Mutating a nanobody against 4-oxalocrotonate tautomerase

The target is 4-oxalocrotonate tautomerase from Cyanophyceae: MPLITLKANKIFSENIRDSLAEGLSLITEKTLRKNKQVIVIHFETADQLGQWYVGGAVKNHDEAIFELSILITQGTNTDAEKAEWIAQTWQLLTANLGNTPHPNYISIQEIDGKSWGYNGLSQAQRSIQSNK

The starting nanobody, numbered sequentially along its chain, is: QVQLQESGGGLVQAGGSLRLSCTTSGFTSTIFQISWFRQAPGEEREFVGRISIYSGRTRYADSVKGRFTISRDNAKNTFYLQMNSLKTEDTAVYYCAATILKTWSQYWGQGTQVTVSS

Modelled complex:
Amino acid sequence: MPLITLKANKIFSENIRDSLAEGLSLITEKTLRKNKQVIVIHFETADQLGQWYVGGAVKNHDEAIFELSILITQGTNTDAEKAEWIAQTWQLLTANLGNTPHPNYISIQEIDGKSWGYNGLSQAQRSIQSNK
Amino acid sequence: QVQLQESGGGLVQAGGSLRLSCTTSGFTSTIFQISWFRQAPGEEREFVGRISIYSGRTRYADSVKGRFTISRDNAKNTFYLQMNSLKTEDTAVYYCAATILKTWSQYWGQGTQVTVSS
């Protein structure tokens, strides 16, 4: 159901990546009430110079900068649940990556259940097939 | 308030074994994971291994994989690092650390010295 992408200007060690994946999964399960078995997390990280700009100025890899996003089905979460997910994932990420003076964006993108799904079925189709 | 205390360090010959303990106390928040790190003189702290309370999974640094094992005593709030087939390069101060839910803060013990002689 949820798809999470973390983009950053750094390559994470395996131990940090595993810790982040478990933390993101727990936060998503508990705050957004999603089934952990279908929480998918993709790390898009690279230590590439010249790929990140703030205020028109390039940022080097000495200062961590990231963007975190999640795709969820529209209408399945409250505003309070979404606010808590943003706050919790911020705490997790800054605890692991350090805090910087730059904007680090965390977004929740809501998709109509007819317009996305996994393994060949839309979320609307899965709701019908579950018979409940 | 929150405290972690390592114990079980000491001097051991190469090829030998030691078991370190990490006793936790004063935690009012739920522990997410317990990690072991080590630091040799003049070097940065190095990850050794971790146990996730959330998943029960363990993970180990490549340098210790197959030789070190992390376990837990549920009744005692104690975590263990079993170190087998020790090498001189395993000589370091060993630390345990706890990551706390909600804040995701990490708390550290004082460390215990492990010395492996040839």

All structures and effects here come from computational predictions, and real binding may differ.

Is there any binding benefit from R to N at position 59? This arginine in the binder's CDR2 loop forms salt bridges with target E14 and D18.

Result: None, it is a large predicted liability. The model cannot place the mutant reliably, perhaps because this version of the binder depends on those charge pairs.

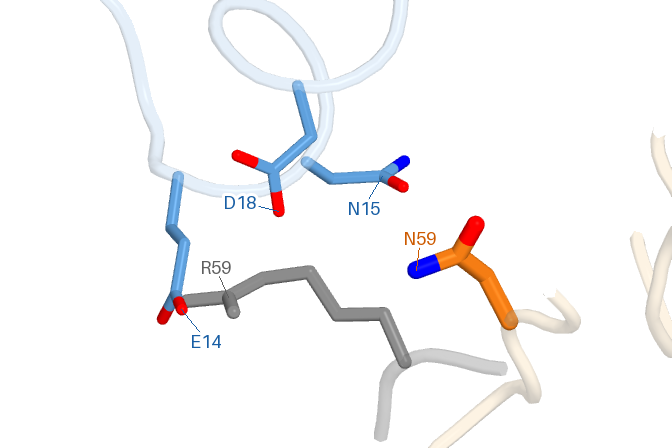
R to N at position 59, with the old side chain gray, the new one orange and target E14, N15 and D18 blue. Here and below, any dashes link polar atoms that lie close in one sampled model; only those that persist from model to model count as bonds in the text.

Is W to F at position 104 a favourable change? In CDR3, the tryptophan lies against target G23, I27, Q91 and L92 and hydrogen bonds to Q88.

Result: No, it is predicted to be very unfavourable, with no convincing complex. Phenylalanine's smaller ring probably covers this helical surface less well, and it lacks a hydrogen bond donor.

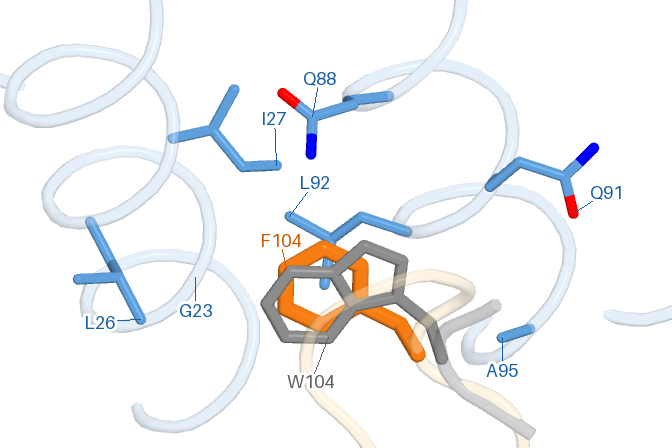
W to F at position 104, with target G23, I27, Q88, Q91 and L92.

What does Y to D at position 54 do to complex formation? This CDR2 tyrosine touches target L26 and hydrogen bonds to E29.

Result: Complex formation is predicted to be about the same, so the parent sequence stays. D54 has no steady contact, and binder S55 and K102 lose hydrogen bonds. A new one from binder Q33 to target E22 may compensate.

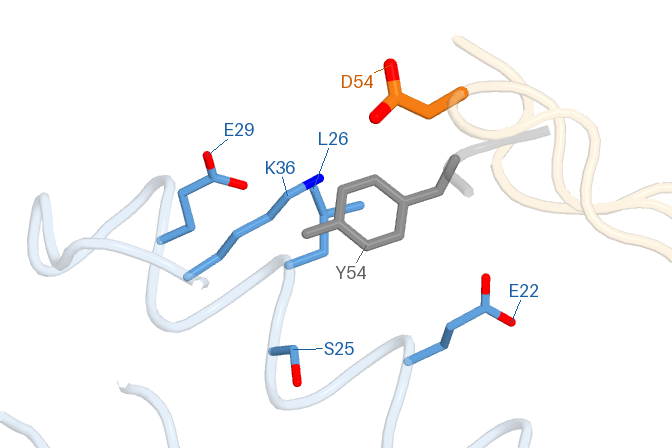
Y to D at position 54, with target E22, L26 and E29.

Does combining S to D at position 52 with R to Y at position 57 help or harm? In CDR2, S52 hydrogen bonds to target E22, which R57 only grazes.

Result: It badly harms predicted binding, leaving no reliable placement. Aspartate could repel E22, though neither mutation is tested alone.

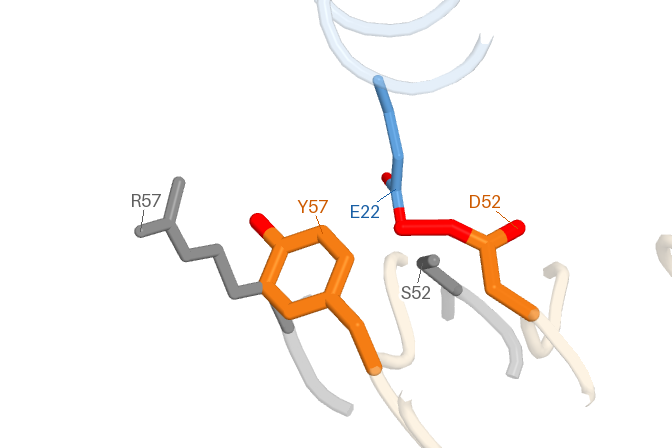
S to D at position 52 and R to Y at position 57, with target E22.

Is anything gained from R to K at position 50 plus Y to F at position 54? R50, in CDR2, hydrogen bonds to target N15's side chain and backbone, while Y54 meets target L26 and E29.

Result: No predicted benefit or harm, and neither mutation is kept. K50 retains the N15 bonds and adds one to target S19. F54 keeps L26 but loses E29, and binder R57 gains a salt bridge to target D18. These exchanges plausibly balance.

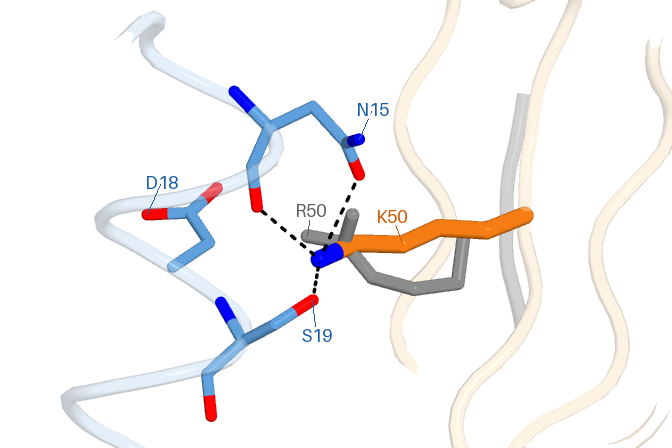
R to K at position 50, with target N15, D18 and S19.

Would S to H at position 55 be favourable? This CDR2 serine hydrogen bonds to target E22.

Result: No, the prediction is unfavourable. Histidine rests against E22 without that bond, suggesting the hydroxyl matters, even though binder W104 gains a bond to target Q88's backbone.

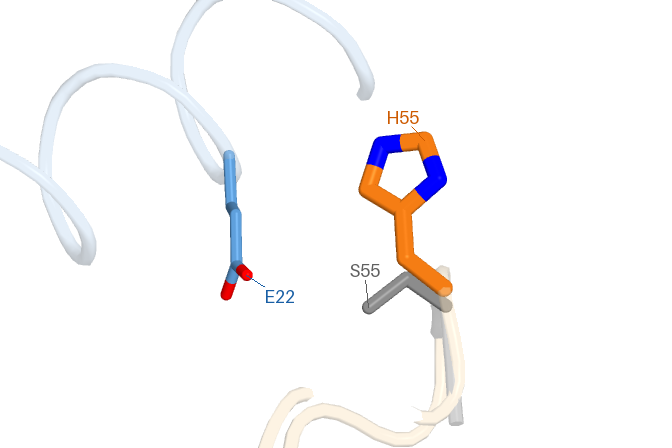
S to H at position 55, with target E22.

How does complex formation respond to S to T at position 55 with S to R at position 105? S55 bonds to target E22, while S105 in CDR3 has no consistent partner.

Result: It is predicted to be favoured, and this mutant becomes the parent sequence. T55 keeps the hydrogen bond and adds packing against E22, plausibly through its extra methyl group. R105 makes no steady contact but could still contribute.

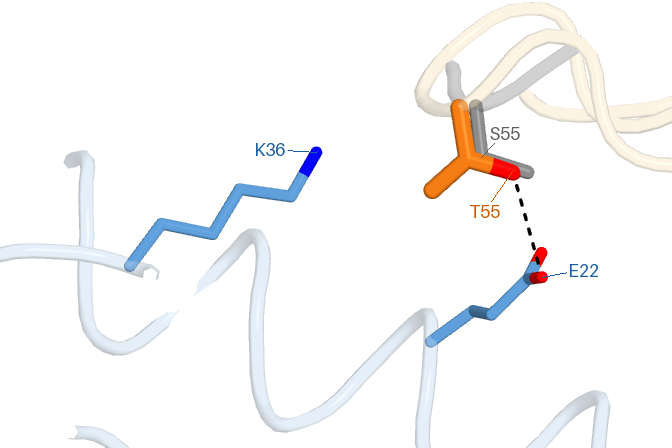
S to T at position 55, with target E22 and K36.

Do R to N at position 50 and T to H at position 55 together help or harm? R50 bonds to target N15's backbone, and T55 to target E22.

Result: They harm predicted binding severely, and no dependable complex emerges. Losing the hydroxyl at 55 is a likely factor, and shortening residue 50 may add to it.

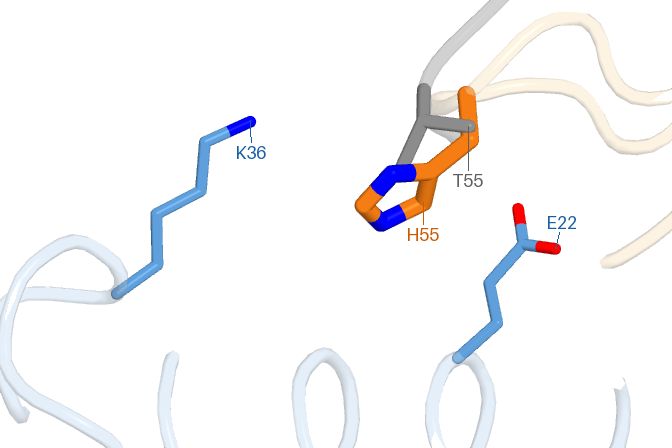
T to H at position 55, with target E22 and K36.

Is there any benefit from F to Y at position 32 with R to S at position 59? F32, in CDR1, sits against target E22, G23 and L26, and R59 pairs with target E14 and D18.

Result: None, the pair is a major predicted liability. Y32 hydrogen bonds to E22 but leaves G23, S59 has no lasting contact, and binder Q33 and K102 lose hydrogen bonds. Either mutation could be responsible.

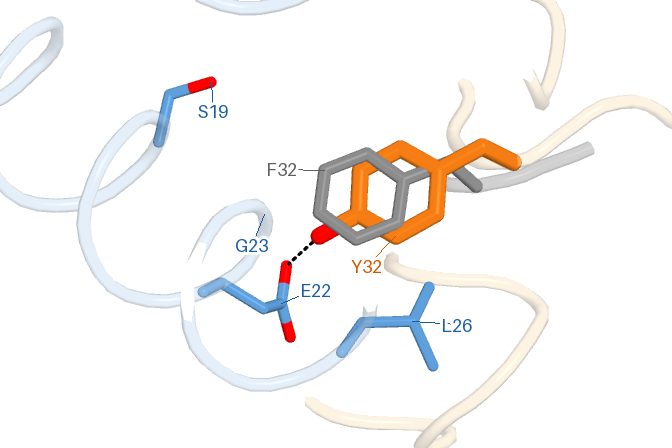
F to Y at position 32, with target E22, G23 and L26.

Is R to N at position 59 favourable in the current parent sequence? The arginine still forms salt bridges with target E14 and D18.

Result: Yes, it is predicted to be favourable and is carried forward. N59 touches target N15 and D18 and hydrogen bonds to D18. Target E22 gains a salt bridge from binder R50 and packing from Y54. The same mutation fares badly in the starting sequence, so T55, R105 or both apparently let the interface adjust.

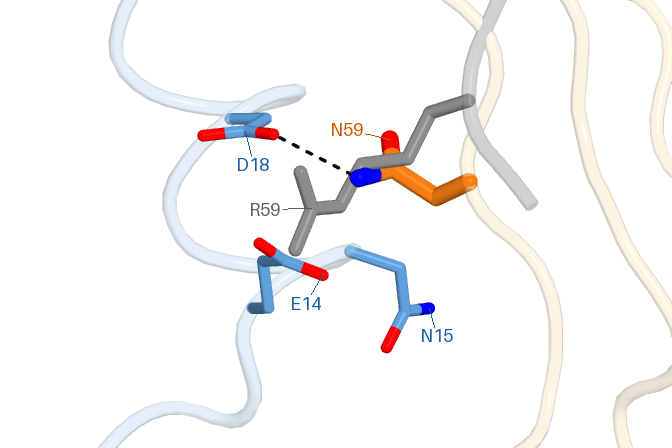
R to N at position 59, with target E14, N15 and D18.

What happens to complex formation with F to Y at position 32 and T to H at position 55? Both existing residues contact target E22, and F32 also covers G23 and L26.

Result: It is predicted to be strongly disfavoured, with the binder's position uncertain. Histidine again removes a seemingly useful hydroxyl, while tyrosine's share is unresolved.

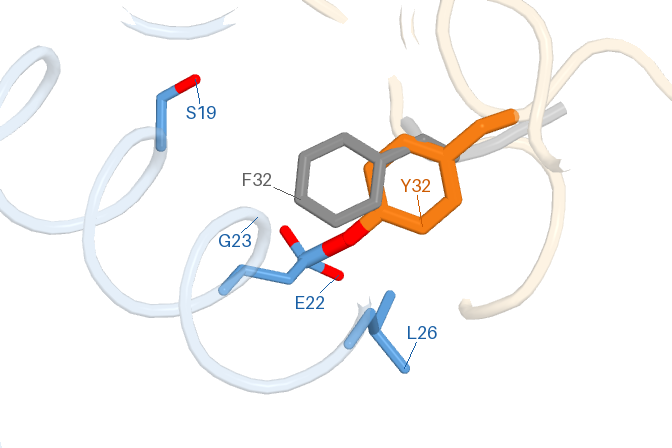
F to Y at position 32, with target S19, E22, G23 and L26.

Does F to N at position 32 help or harm? It replaces the ring lying over target E22, G23 and L26.

Result: It greatly harms modelled binding, and no clear arrangement is found. A small polar amide is probably a poor cover for glycine and leucine.

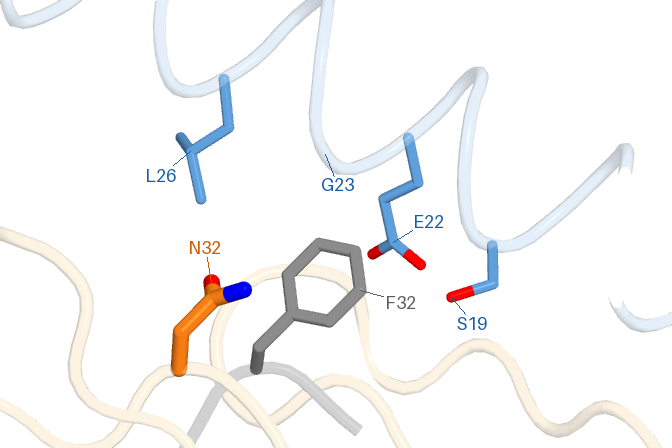
F to N at position 32, with target E22, G23 and L26.

Does binding benefit from Q to N at position 106? This CDR3 glutamine has no steady contact with the target.

Result: Yes, there is a predicted benefit, and the mutation joins the parent sequence. N106 has no steady contact either, but binder K102 regains its backbone hydrogen bond to target Q88. The effect may be indirect, through the loop's shape.

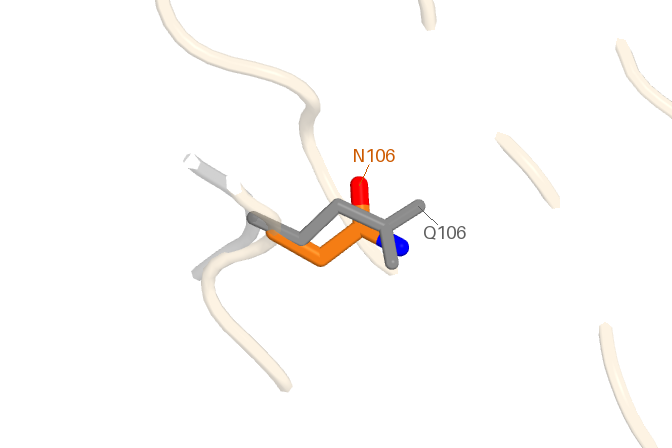
Q to N at position 106, with no target residue near enough to show.

Can we call Y to I at position 54 favourable? The tyrosine now lies against target E22, S25, L26 and K36 and hydrogen bonds to E29.

Result: No, it is computed to be highly unfavourable, without a trustworthy placement. Branched isoleucine may fit poorly. Lost contacts alone are an incomplete explanation, since an earlier parent sequence tolerates aspartate.

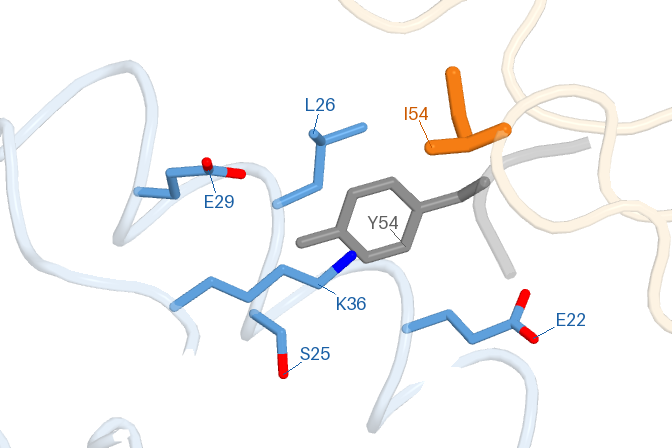
Y to I at position 54, with target E22, S25, L26, E29 and K36.

How do F to H at position 32 and Q to H at position 33 affect complex formation? F32 covers target E22, G23 and L26, and its CDR1 neighbour Q33 hydrogen bonds to target S19.

Result: It is predicted to be heavily disfavoured, and the model settles on no clear complex. A more polar ring at 32, a disturbed S19 bond or both could be why.

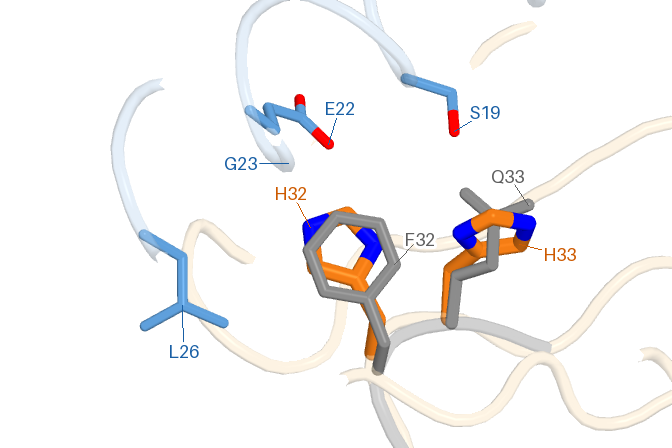
F to H at position 32 and Q to H at position 33, overlaid on the parent's pose, with target S19, E22, G23 and L26.

Does pairing F to N at position 32 with Y to R at position 54 help or harm? Both aromatic rings touch target E22 and L26.

Result: It sharply harms expected binding, giving no credible placement. Asparagine at 32 is damaging alone and may be enough to explain this.

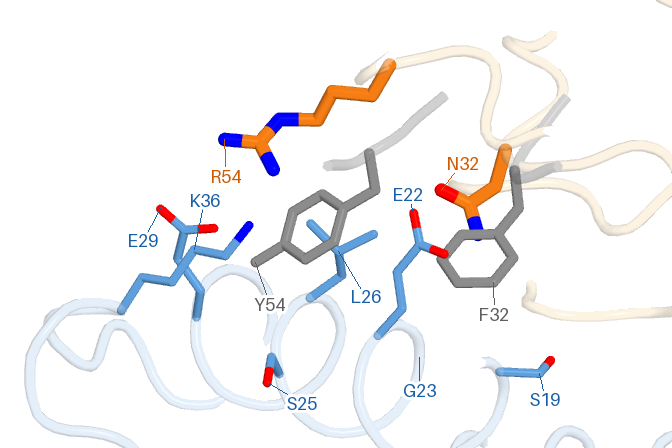
F to N at position 32 and Y to R at position 54, with target E22, G23, L26 and E29.

Is there any benefit from F to P at position 32, replacing the ring that meets target E22, G23 and L26?

Result: None, it is a serious predicted liability. Proline reaches only L26, probably being too small to span the patch. Binder Q33 and R50 lose their hold on target S19, and R50 its salt bridge to E22, despite new contacts from binder R50, R57 and L101.

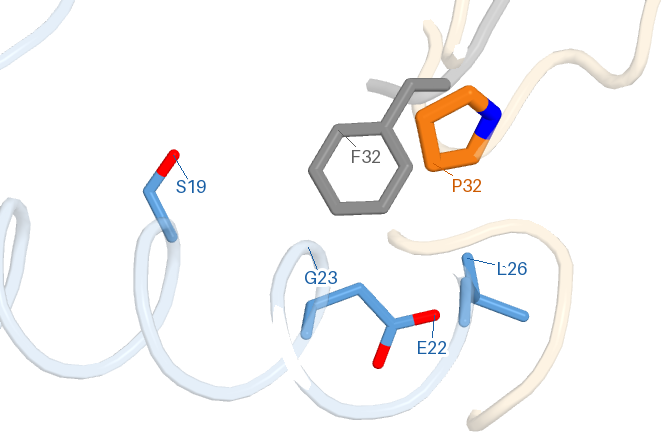
F to P at position 32, with target S19, E22, G23 and L26.

The best design combines S to T at position 55, R to N at position 59, S to R at position 105 and Q to N at position 106. It ranks far above the start and has a confidently predicted interface.

Its sequence is: QVQLQESGGGLVQAGGSLRLSCTTSGFTSTIFQISWFRQAPGEEREFVGRISIYTGRTNYADSVKGRFTISRDNAKNTFYLQMNSLKTEDTAVYYCAATILKTWRNYWGQGTQVTVSS

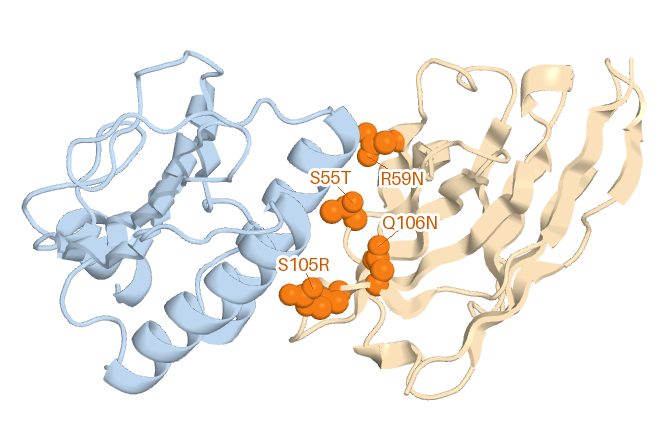
The final complex, with the target pale blue, the binder pale orange and the mutated side chains as orange spheres.

The predictions favour large aromatic side chains against this target's helices: binder F32 over target G23 and L26, and binder W104 against target I27 and L92, with a hydrogen bond to Q88. They also favour hydroxyls and positive charge around target E22, supplied by binder S52, T55 and R50. Nearby, binder R57 and N59 engage target D18, Q33 bonds to target S19, and framework F47 rests on target N15. Asparagine is preferred at 106, and at 59 once T55 and R105 are present.

In the binder, the predictions argue against asparagine or proline at 32, phenylalanine at 104, histidine at 55, isoleucine at 54 and, less certainly, an acidic residue at 52. Position 59 shows why any such preference needs rechecking when the surrounding sequence changes.